Binder variants against the small ribosomal subunit protein bS16

The target is the small ribosomal subunit protein bS16, possibly one domain of it.

Target sequence: MAVRIRLRRMGAKKRPYYRLVVADSRVPRDGSYIEAIGSYDPMTEPAVIKVDVEKALLWLSRGAQPSDSARQVLEKAGVLEKYKSGTAAGSGEEGEQNGALAGAGAQDGGTN

Starting binder sequence: MKEFLEYAKEKLKEYLEFKLKNLGSFSYYEYLKIDDIEYKVKLIANYDDYDNLIFMVKIYNKNGKRIAMYMWYEGEWTELEYIN

Here is the predicted structure of the unmutated complex.
Amino acid sequence: MAVRIRLRRMGAKKRPYYRLVVADSRVPRDGSYIEAIGSYDPMTEPAVIKVDVEKALLWLSRGAQPSDSARQVLEKAGVLEKYKSGTAAGSGEEGEQNGALAGAGAQDGGTN
Amino acid sequence: MKEFLEYAKEKLKEYLEFKLKNLGSFSYYEYLKIDDIEYKVKLIANYDDYDNLIFMVKIYNKNGKRIAMYMWYEGEWTELEYIN
């Protein structure tokens, strides 16, 4: 299944706002997508990134491939770190850090 | 201010010339000095789901307040914020 995670521009010309969406790359790009899993508001200071972490982890586990931009958003939200460390704690590389399991993804200064 | 926008245009040109074959998303900070006043700047490149470049330049004063923001998208520069 060729499923990708991408940023979709929403909002007005002078008010950018992006939805993080899961879409099938085999379907023509006509604006449709399977579901939204987050949003990115670059206008706030700091920028606001919201990701439904459970949905994002599920799609990643199913082999969804984020675009470079979606990957940056997922990384800032802490999703990629959580995915790498094993959402089931079975990965083994993690036992380290910590802490920030669900809620990981506080932005580092938030600005992107 | 025209100096901020001209700076943003120069940074986009640098991005496009250096990243043409391997365009990728990024963000980083640098400093801009105009008339002995230093500003912190954040440069951000992202792509939408049609692979259109979204290039944003956020400019901050020394107190960390964002005072200007510019975006290149679909062939146009837009001034998203300018304070003063």

Every structure, contact and effect on binding described here is computed by a structure prediction model, a reasonable guess at best, and none has been measured.

1. The combined mutations Y47L, Y60K, Y73E and L80V yield a binder that, compared to the parent sequence (here the starting design), is predicted to grip the target far less firmly. In the parent, Y47 on strand 2 forms a backbone hydrogen bond to the target's S69, Y60 on strand 3 packs on and hydrogen-bonds to E45, Y73 on strand 4 packs on R9, and L80 on strand 5 packs on K14, P16 and M43. The variant has no reliable predicted placement, so its new contacts cannot be read. Three aromatic rings are lost, which may matter, but the four changes cannot be separated. The parent sequence is retained.

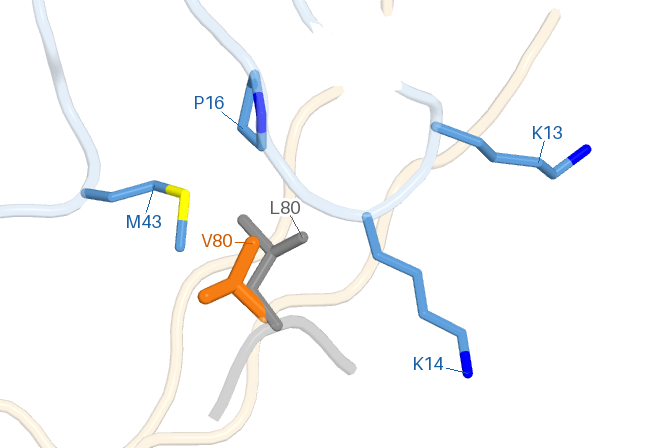
Close-up of L80V near the target's K13, K14, P16 and M43, with the old side chain in gray, the new one in orange and the target's residues in blue. The close-ups each come from a single predicted structure, whose polar contacts are dashed; the description keeps to bonds found in a majority of the models.

2. If N46D, M56F, Y73Q and L80Q are made together, binding to the target is likely to be far poorer. N46, on strand 2 of the parent, packs on the target's S69 and hydrogen-bonds to it; M56, on strand 3, packs on P42. Y73 and L80 hold R9 and the K14, P16 and M43 patch, as before. The model cannot place this variant with confidence. L80Q puts a polar group where a greasy one packs on P16 and M43, a plausible part of the loss, though no single mutation can be blamed. The parent sequence stays as it was.

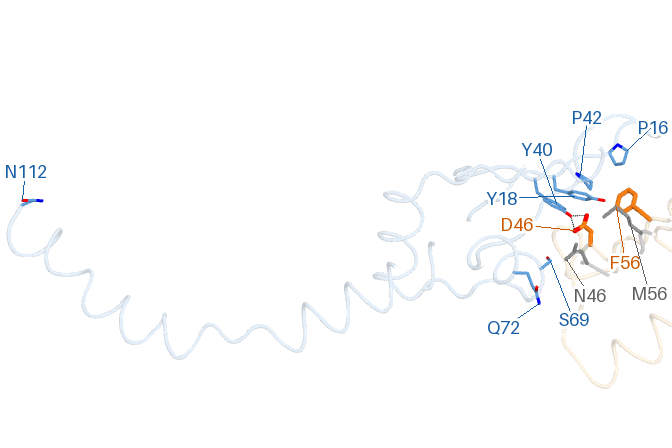
Close-up of N46D and M56F near the target's P16, Y18, Y40, P42, S69, Q72 and N112.

3. Next to the parent sequence, the L43F, N46D, D49E and K58M variant is predicted to bind the target far worse. L43 has no steady contact with the target. D49, in the loop after strand 2, packs on the target's R6 and R8 and makes backbone hydrogen bonds to R6, L7 and R29, while the side chain of K58 on strand 3 hydrogen-bonds to the backbone of P42 and N112. No trustworthy pose emerges for the variant. Methionine cannot replace lysine's charged, hydrogen-bonding end, which may contribute; D49E at least keeps the negative charge. The parent sequence does not change.

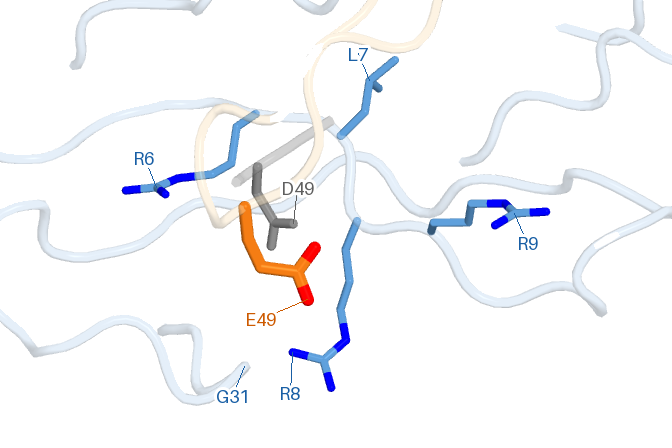
Close-up of D49E near the target's R6, L7, R8, R9 and G31.

4. The single mutation S25P, within the binding region of the binder, is predicted to disfavor binding to the target. S25 lies in a loop, where it packs on the target's D68, hydrogen-bonds to S69 and makes a backbone hydrogen bond to Q72. P25 still packs on D68 but loses both hydrogen bonds. Elsewhere, S27 loses its bond to N112 and K42 its bond to the backbone of T111. Proline lacks serine's hydroxyl, which probably accounts for the lost S69 contact. Serine is kept in the parent sequence.

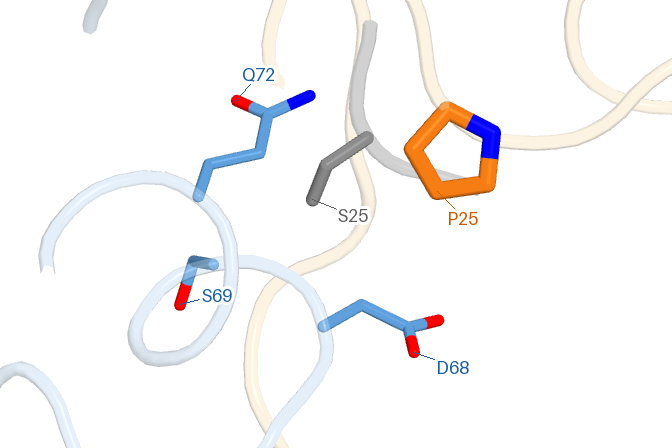
Close-up of S25P near the target's D68, S69 and Q72.

5. Change: F26L, Y47E, D48Q and K58I. Predicted effect on the binder's hold on the target: looser. In the parent, F26 only grazes the target's Q72 and D48 makes slight contact with L7, whereas Y47 bonds through its backbone to S69 and K58 reaches the backbone of P42 and N112. The variant's placement is too uncertain to show what replaces these. K58I removes a side chain able to hydrogen-bond, a likely cost, but the mutations came together and their shares are unknown. None is carried forward.

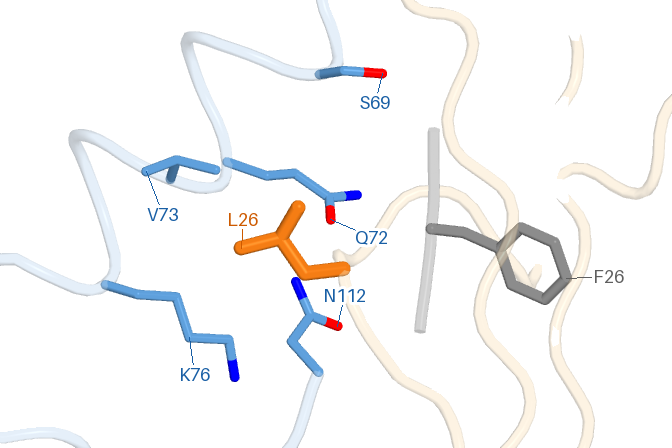
Close-up of F26L near the target's S69, Q72, V73, K76 and N112, with the variant laid onto the parent's pose.

6. If the binder is given D48W, it will likely bind the target far worse. D48 sits at the end of strand 2, beside D49, and makes only light contact with the target's L7. With tryptophan there, the model no longer offers a dependable pose. This mutation stands alone, so the predicted loss belongs to it. Tryptophan is much larger than aspartate and uncharged, and its bulk may not fit so close to the target. Aspartate remains in the parent sequence.

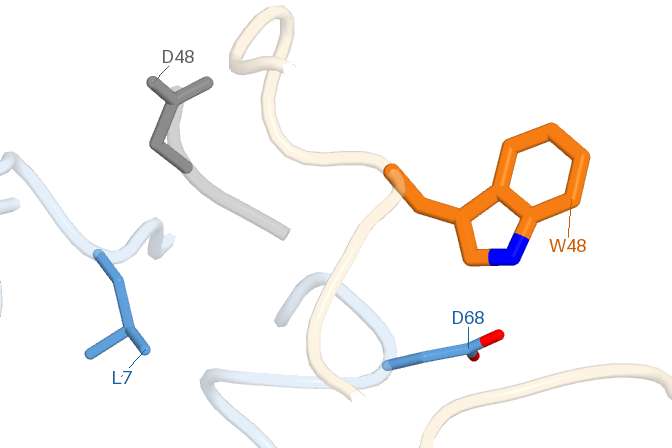
Close-up of D48W near the target's L7 and D68, with the variant laid onto the parent's pose.

7. The single mutation Y73R yields a binder that, compared to the parent sequence, is predicted to grip the target far less firmly. Y73, on strand 4, packs its ring on the target's R9. Arginine brings a second positive charge to that spot, and confidence in the pose disappears. Repulsion may add to the harm, but loss of the aromatic ring is the feature shared with Y73E and Y73Q, which also appeared in losing variants. Tyrosine stays in the parent sequence.

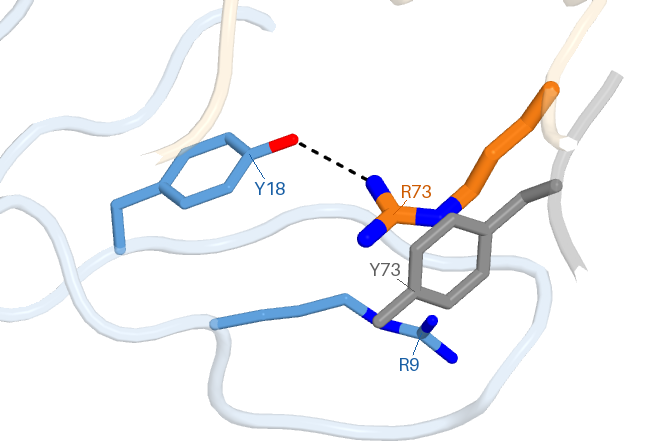
Close-up of Y73R near the target's R9 and Y18.

8. If I54H is made, binding to the target is likely to be far better. I54, on strand 3, packs on the target's Y18; H54 hydrogen-bonds to that tyrosine instead. Histidine is aromatic and polar, so it can plausibly offer Y18 more than a purely greasy side chain can. Nearby contacts also rearrange: N46 now packs on D68 and bonds to Q72, and Y47 gains a backbone hydrogen bond to D68, while S25 loses its bond to Q72 and S27 its bond to N112. H54 is carried forward in the new parent sequence.

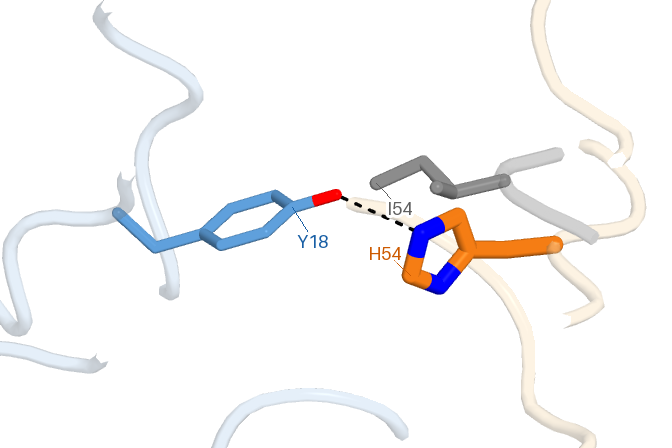
Close-up of I54H near the target's Y18.

9. Next to the parent sequence, the F26S, N46Q, Y47K and M56I variant is predicted to bind the target far worse. In the H54 parent, F26 makes a backbone hydrogen bond to the target's Q72, N46 packs on D68 and S69 and bonds to Q72, Y47 packs on D68 and makes backbone bonds to D68 and S69, and M56 packs on P42. The variant cannot be positioned reliably. F26S and Y47K both remove aromatic rings, which may weaken packing, but the group cannot be untangled. The parent sequence is unchanged.

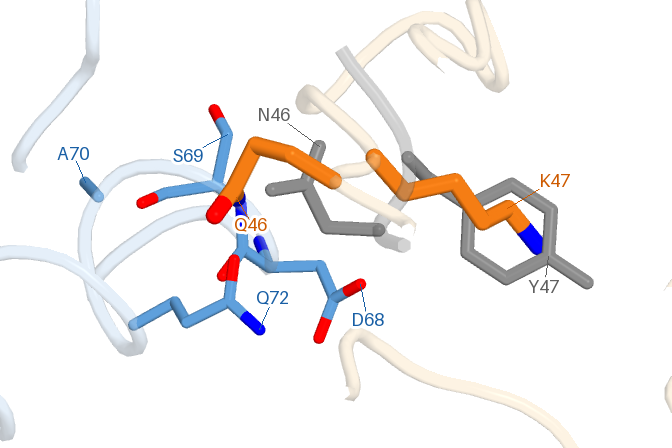
Close-up of N46Q and Y47K near the target's D68, S69, A70 and Q72, with the variant laid onto the parent's pose.

10. I44M, D49L, H54R and R66K, all within the binding region of the binder, are together predicted to disfavor binding to the target strongly. The binder settles in a different pose. R54 gains a salt bridge with the target's E45 and bonds to the backbone of P42 and T44, and M44 packs on E45. In exchange, K66 loses the steady contacts that R66 made with E45, M43 and T44, and L49 turns to Y40, Q72 and K76. Leucine has no charge to offer R6 and R29, which may outweigh the gains. The parent sequence keeps all four original residues.

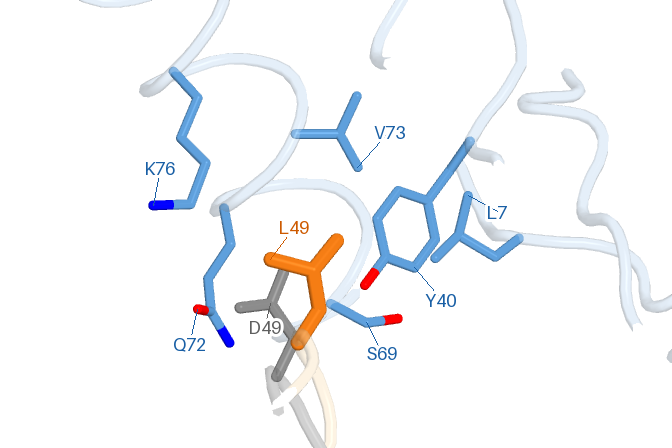
Close-up of D49L near the target's L7, Y40, S69, Q72, V73 and K76, with the old binder laid onto the new pose.

11. Change: N46E, D49I, Y60R and E76A. Predicted effect on the binder's hold on the target: far looser. D49 in the parent packs on the target's R6 and L7, with hydrogen bonds to L7, R29 and S67. Y60 packs on and bonds to E45, and E76 on strand 5 forms a salt bridge with K13. No firm placement is predicted for the variant. D49I and E76A both remove negative charge facing a basic surface, a reasonable suspect, though the contributions are not isolated. The parent sequence stands.

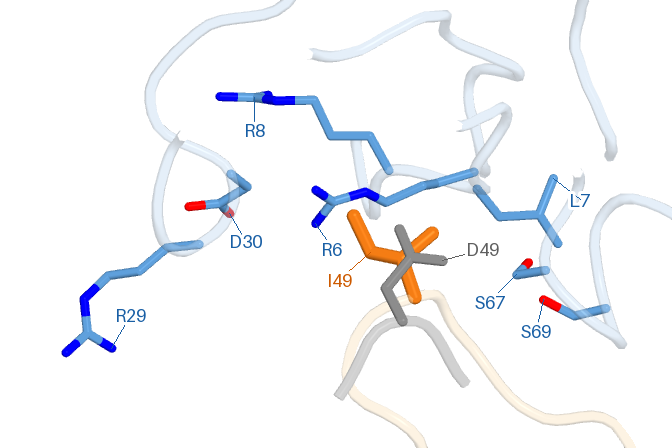
Close-up of D49I near the target's R6, L7, R8, R29, D30, S67 and S69.

12. If the binder is given I44F, D49E, Y50D and G64D, it will likely bind the target far worse. The pose shifts, with some apparent gains: F44 packs on the target's L7, Y18 and Y40, and E49 forms a salt bridge with R8. But Y50, a loop residue that packs on R29 and bonds to D30, becomes an aspartate close to D30. Those like charges should repel, which may be part of the loss. N46 also gives up D68 and Q72 for L7 and S69, and residue 64 touches nothing before or after. The parent sequence is kept.

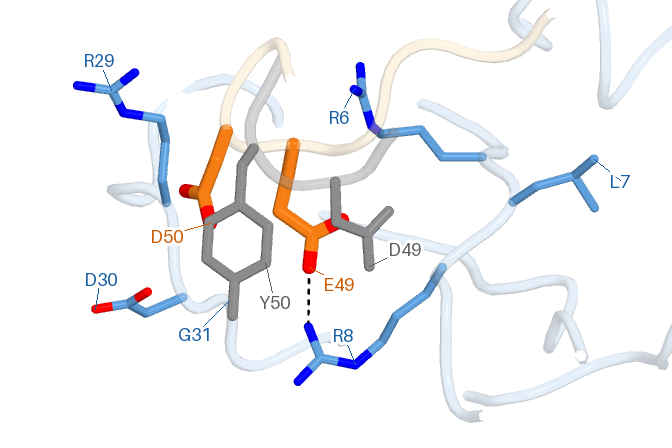
Close-up of D49E and Y50D near the target's R6, L7, R8, R29, D30 and G31, with the old binder laid onto the new pose.

13. K42I, N46P, D49L and R66P yield a binder that, compared to the parent sequence, is predicted to grip the target far less firmly. K42, on strand 2, lies near the target's K76, so isoleucine removes a like charge and might have helped. The other three replace residues with clear roles: N46 at D68, S69 and Q72, D49 at R6, L7, R29 and S67, and R66 at E45 and the backbone of M43 and T44. The variant's pose is not dependable. Losing the charges of D49 and R66 may matter most, but this remains untested singly. Nothing is carried forward.

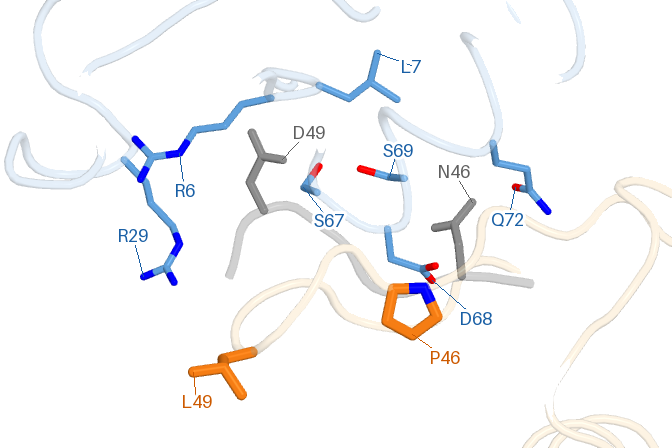
Close-up of N46P and D49L near the target's R6, L7, R29, S67, D68, S69 and Q72, with the variant laid onto the parent's pose.

14. If K58P, Y60R, R66Y and E76N are made together, binding to the target is likely to be far poorer. The parent's K58 hydrogen-bonds to the backbone of the target's P42, Y60 and R66 both engage E45, and E76 pairs with K13. The prediction gives no secure pose for the variant. Y60R places a positive charge near E45, which looks favorable on paper, but R66Y and E76N each remove a charge that forms a salt bridge, a probable cost. The four effects cannot be divided. The parent sequence is retained.

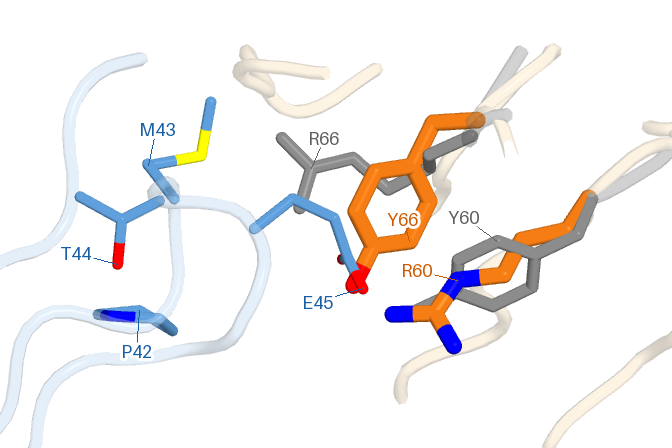
Close-up of Y60R and R66Y near the target's P42, M43, T44 and E45, with the variant laid onto the parent's pose.

15. Next to the parent sequence, the A45L variant is predicted to bind the target far worse. A45, on strand 2, makes a backbone hydrogen bond to the target's Q72; L45 has no steady contact. The neighbors shift too: F26 and N46 lose their bonds to Q72, and N46 stops packing on D68, though S25 and N46 both gain bonds to S69. Since this mutation is alone, the loss is its own, and leucine's extra bulk probably disturbs the strand's fit. Alanine stays in the parent sequence.

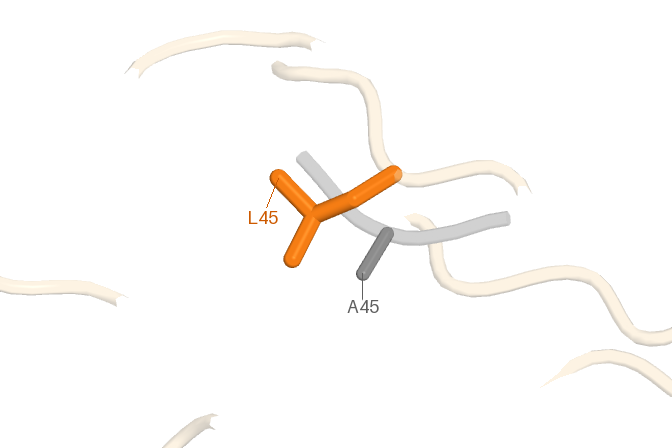
Close-up of A45L, with no target residue close enough to be drawn.

16. M56V, R66V, M71E and E76W, within the binding region of the binder, are together predicted to disfavor binding to the target strongly. M56 and M71, on strands 3 and 4, pack on the target's P42 and P16, while R66 and E76 form salt bridges with E45 and K13. The model is unsure where the variant sits. M71E sets a charge against a nonpolar proline, and two salt bridges lose their binder half; either could contribute, and neither is isolated. The parent sequence does not change.

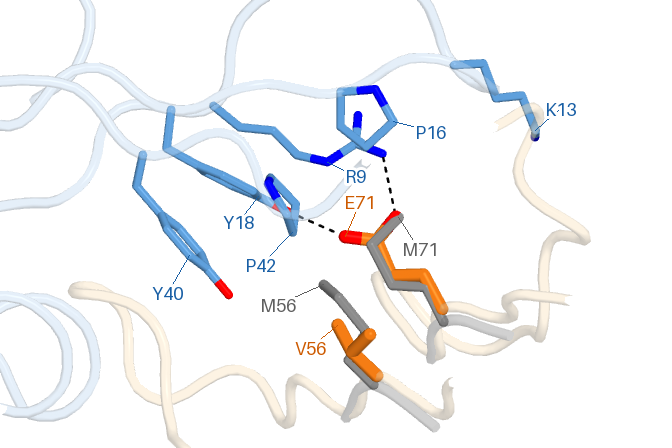
Close-up of M56V and M71E near the target's R9, K13, P16, Y18, Y40 and P42.

17. Change: Y47K. Predicted effect on the binder's hold on the target: looser. K47 keeps the backbone hydrogen bonds to the target's D68 and S69 but no longer packs on D68, so the tyrosine side chain itself seems to be useful. D49 also rearranges, giving up its hydrogen bonds to L7, R29 and S67 for salt bridges with R4 and R6 and packing on S67. The contacts do not show how much each shift weighs. Tyrosine remains in the parent sequence.

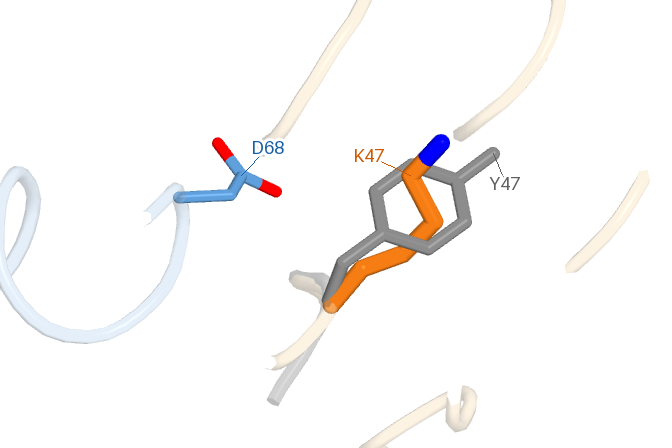
Close-up of Y47K near the target's D68, with the old binder laid onto the new pose.

18. If the binder is given S25P, F26I, N46L and D49E, it will likely bind the target better. The pose shifts. P25 now packs on the target's Y40, S69, Q72 and V73, I26 packs on K76, and L46 leaves D68, S69 and Q72 to pack on L7, Y18 and Y40. E49 keeps R6 and L7 and adds a salt bridge with R8, while K42 gains one with E45. Leucine's greasy side chain suits its new surroundings, a likely help, but the gain belongs to the set: S25P alone scored poorly in the starting design, and D49E appeared in two losing groups. All four mutations join H54 in the parent sequence.

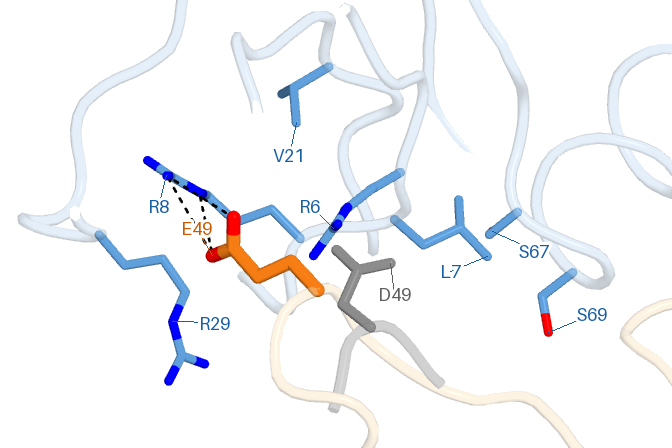
Close-up of D49E near the target's R6, L7, R8, V21, R29, S67 and S69.

This last variant is the best design overall, predicted to bind far better than the starting binder. It carries S25P, F26I, N46L, D49E and I54H.

Final binder sequence: MKEFLEYAKEKLKEYLEFKLKNLGPISYYEYLKIDDIEYKVKLIALYDEYDNLHFMVKIYNKNGKRIAMYMWYEGEWTELEYIN

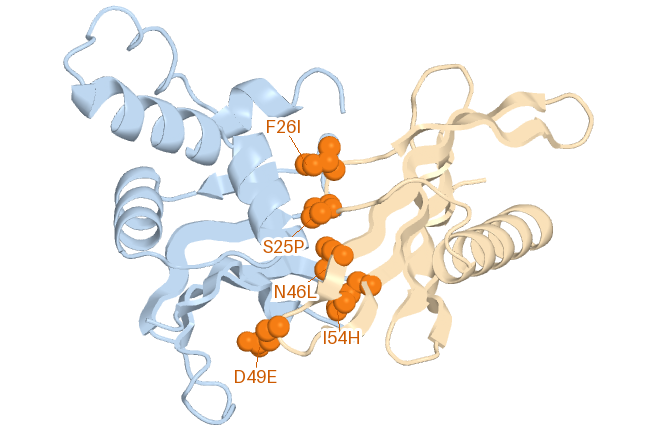
The whole final complex, with the target in pale blue, the binder in pale orange and the side chains that differ from the start as orange spheres.

Taken together, the predictions favor a binder that matches this target's charges around a greasy center. Position 54 gives the clearest lesson: histidine, facing the target's Y18 and R9, is favored over isoleucine, and arginine there appeared only in a losing group. At 49, an acid suits the target's R6 and R8; leucine and isoleucine fell in losing groups, while the choice between aspartate and glutamate seems to depend on context. Position 50 favors tyrosine against R29, away from added negative charge near D30.

Around the target's E45, the predictions favor keeping Y60 and R66, with E76 facing K13 and K58 reaching the backbone of P42. Every replacement tried at these four positions lost, though always in company. M56, M71 and L80 supply nonpolar packing on P16, P42 and M43, and substitutes there fared no better, again only in groups. M69 and T78 also touch this region but were never varied.

On strand 2, leucine at 46 belongs to the winning set, whereas aspartate, glutamate, glutamine and proline appeared in losing ones. Tyrosine at 47 is favored over lysine, and tyrosine at 73 over arginine, both on single-mutation evidence. Bulk is best avoided at 45 and 48, where leucine and tryptophan respectively were each predicted to do great harm alone. Proline at 25 is favored only alongside its partner mutations, so it is best treated as part of that set.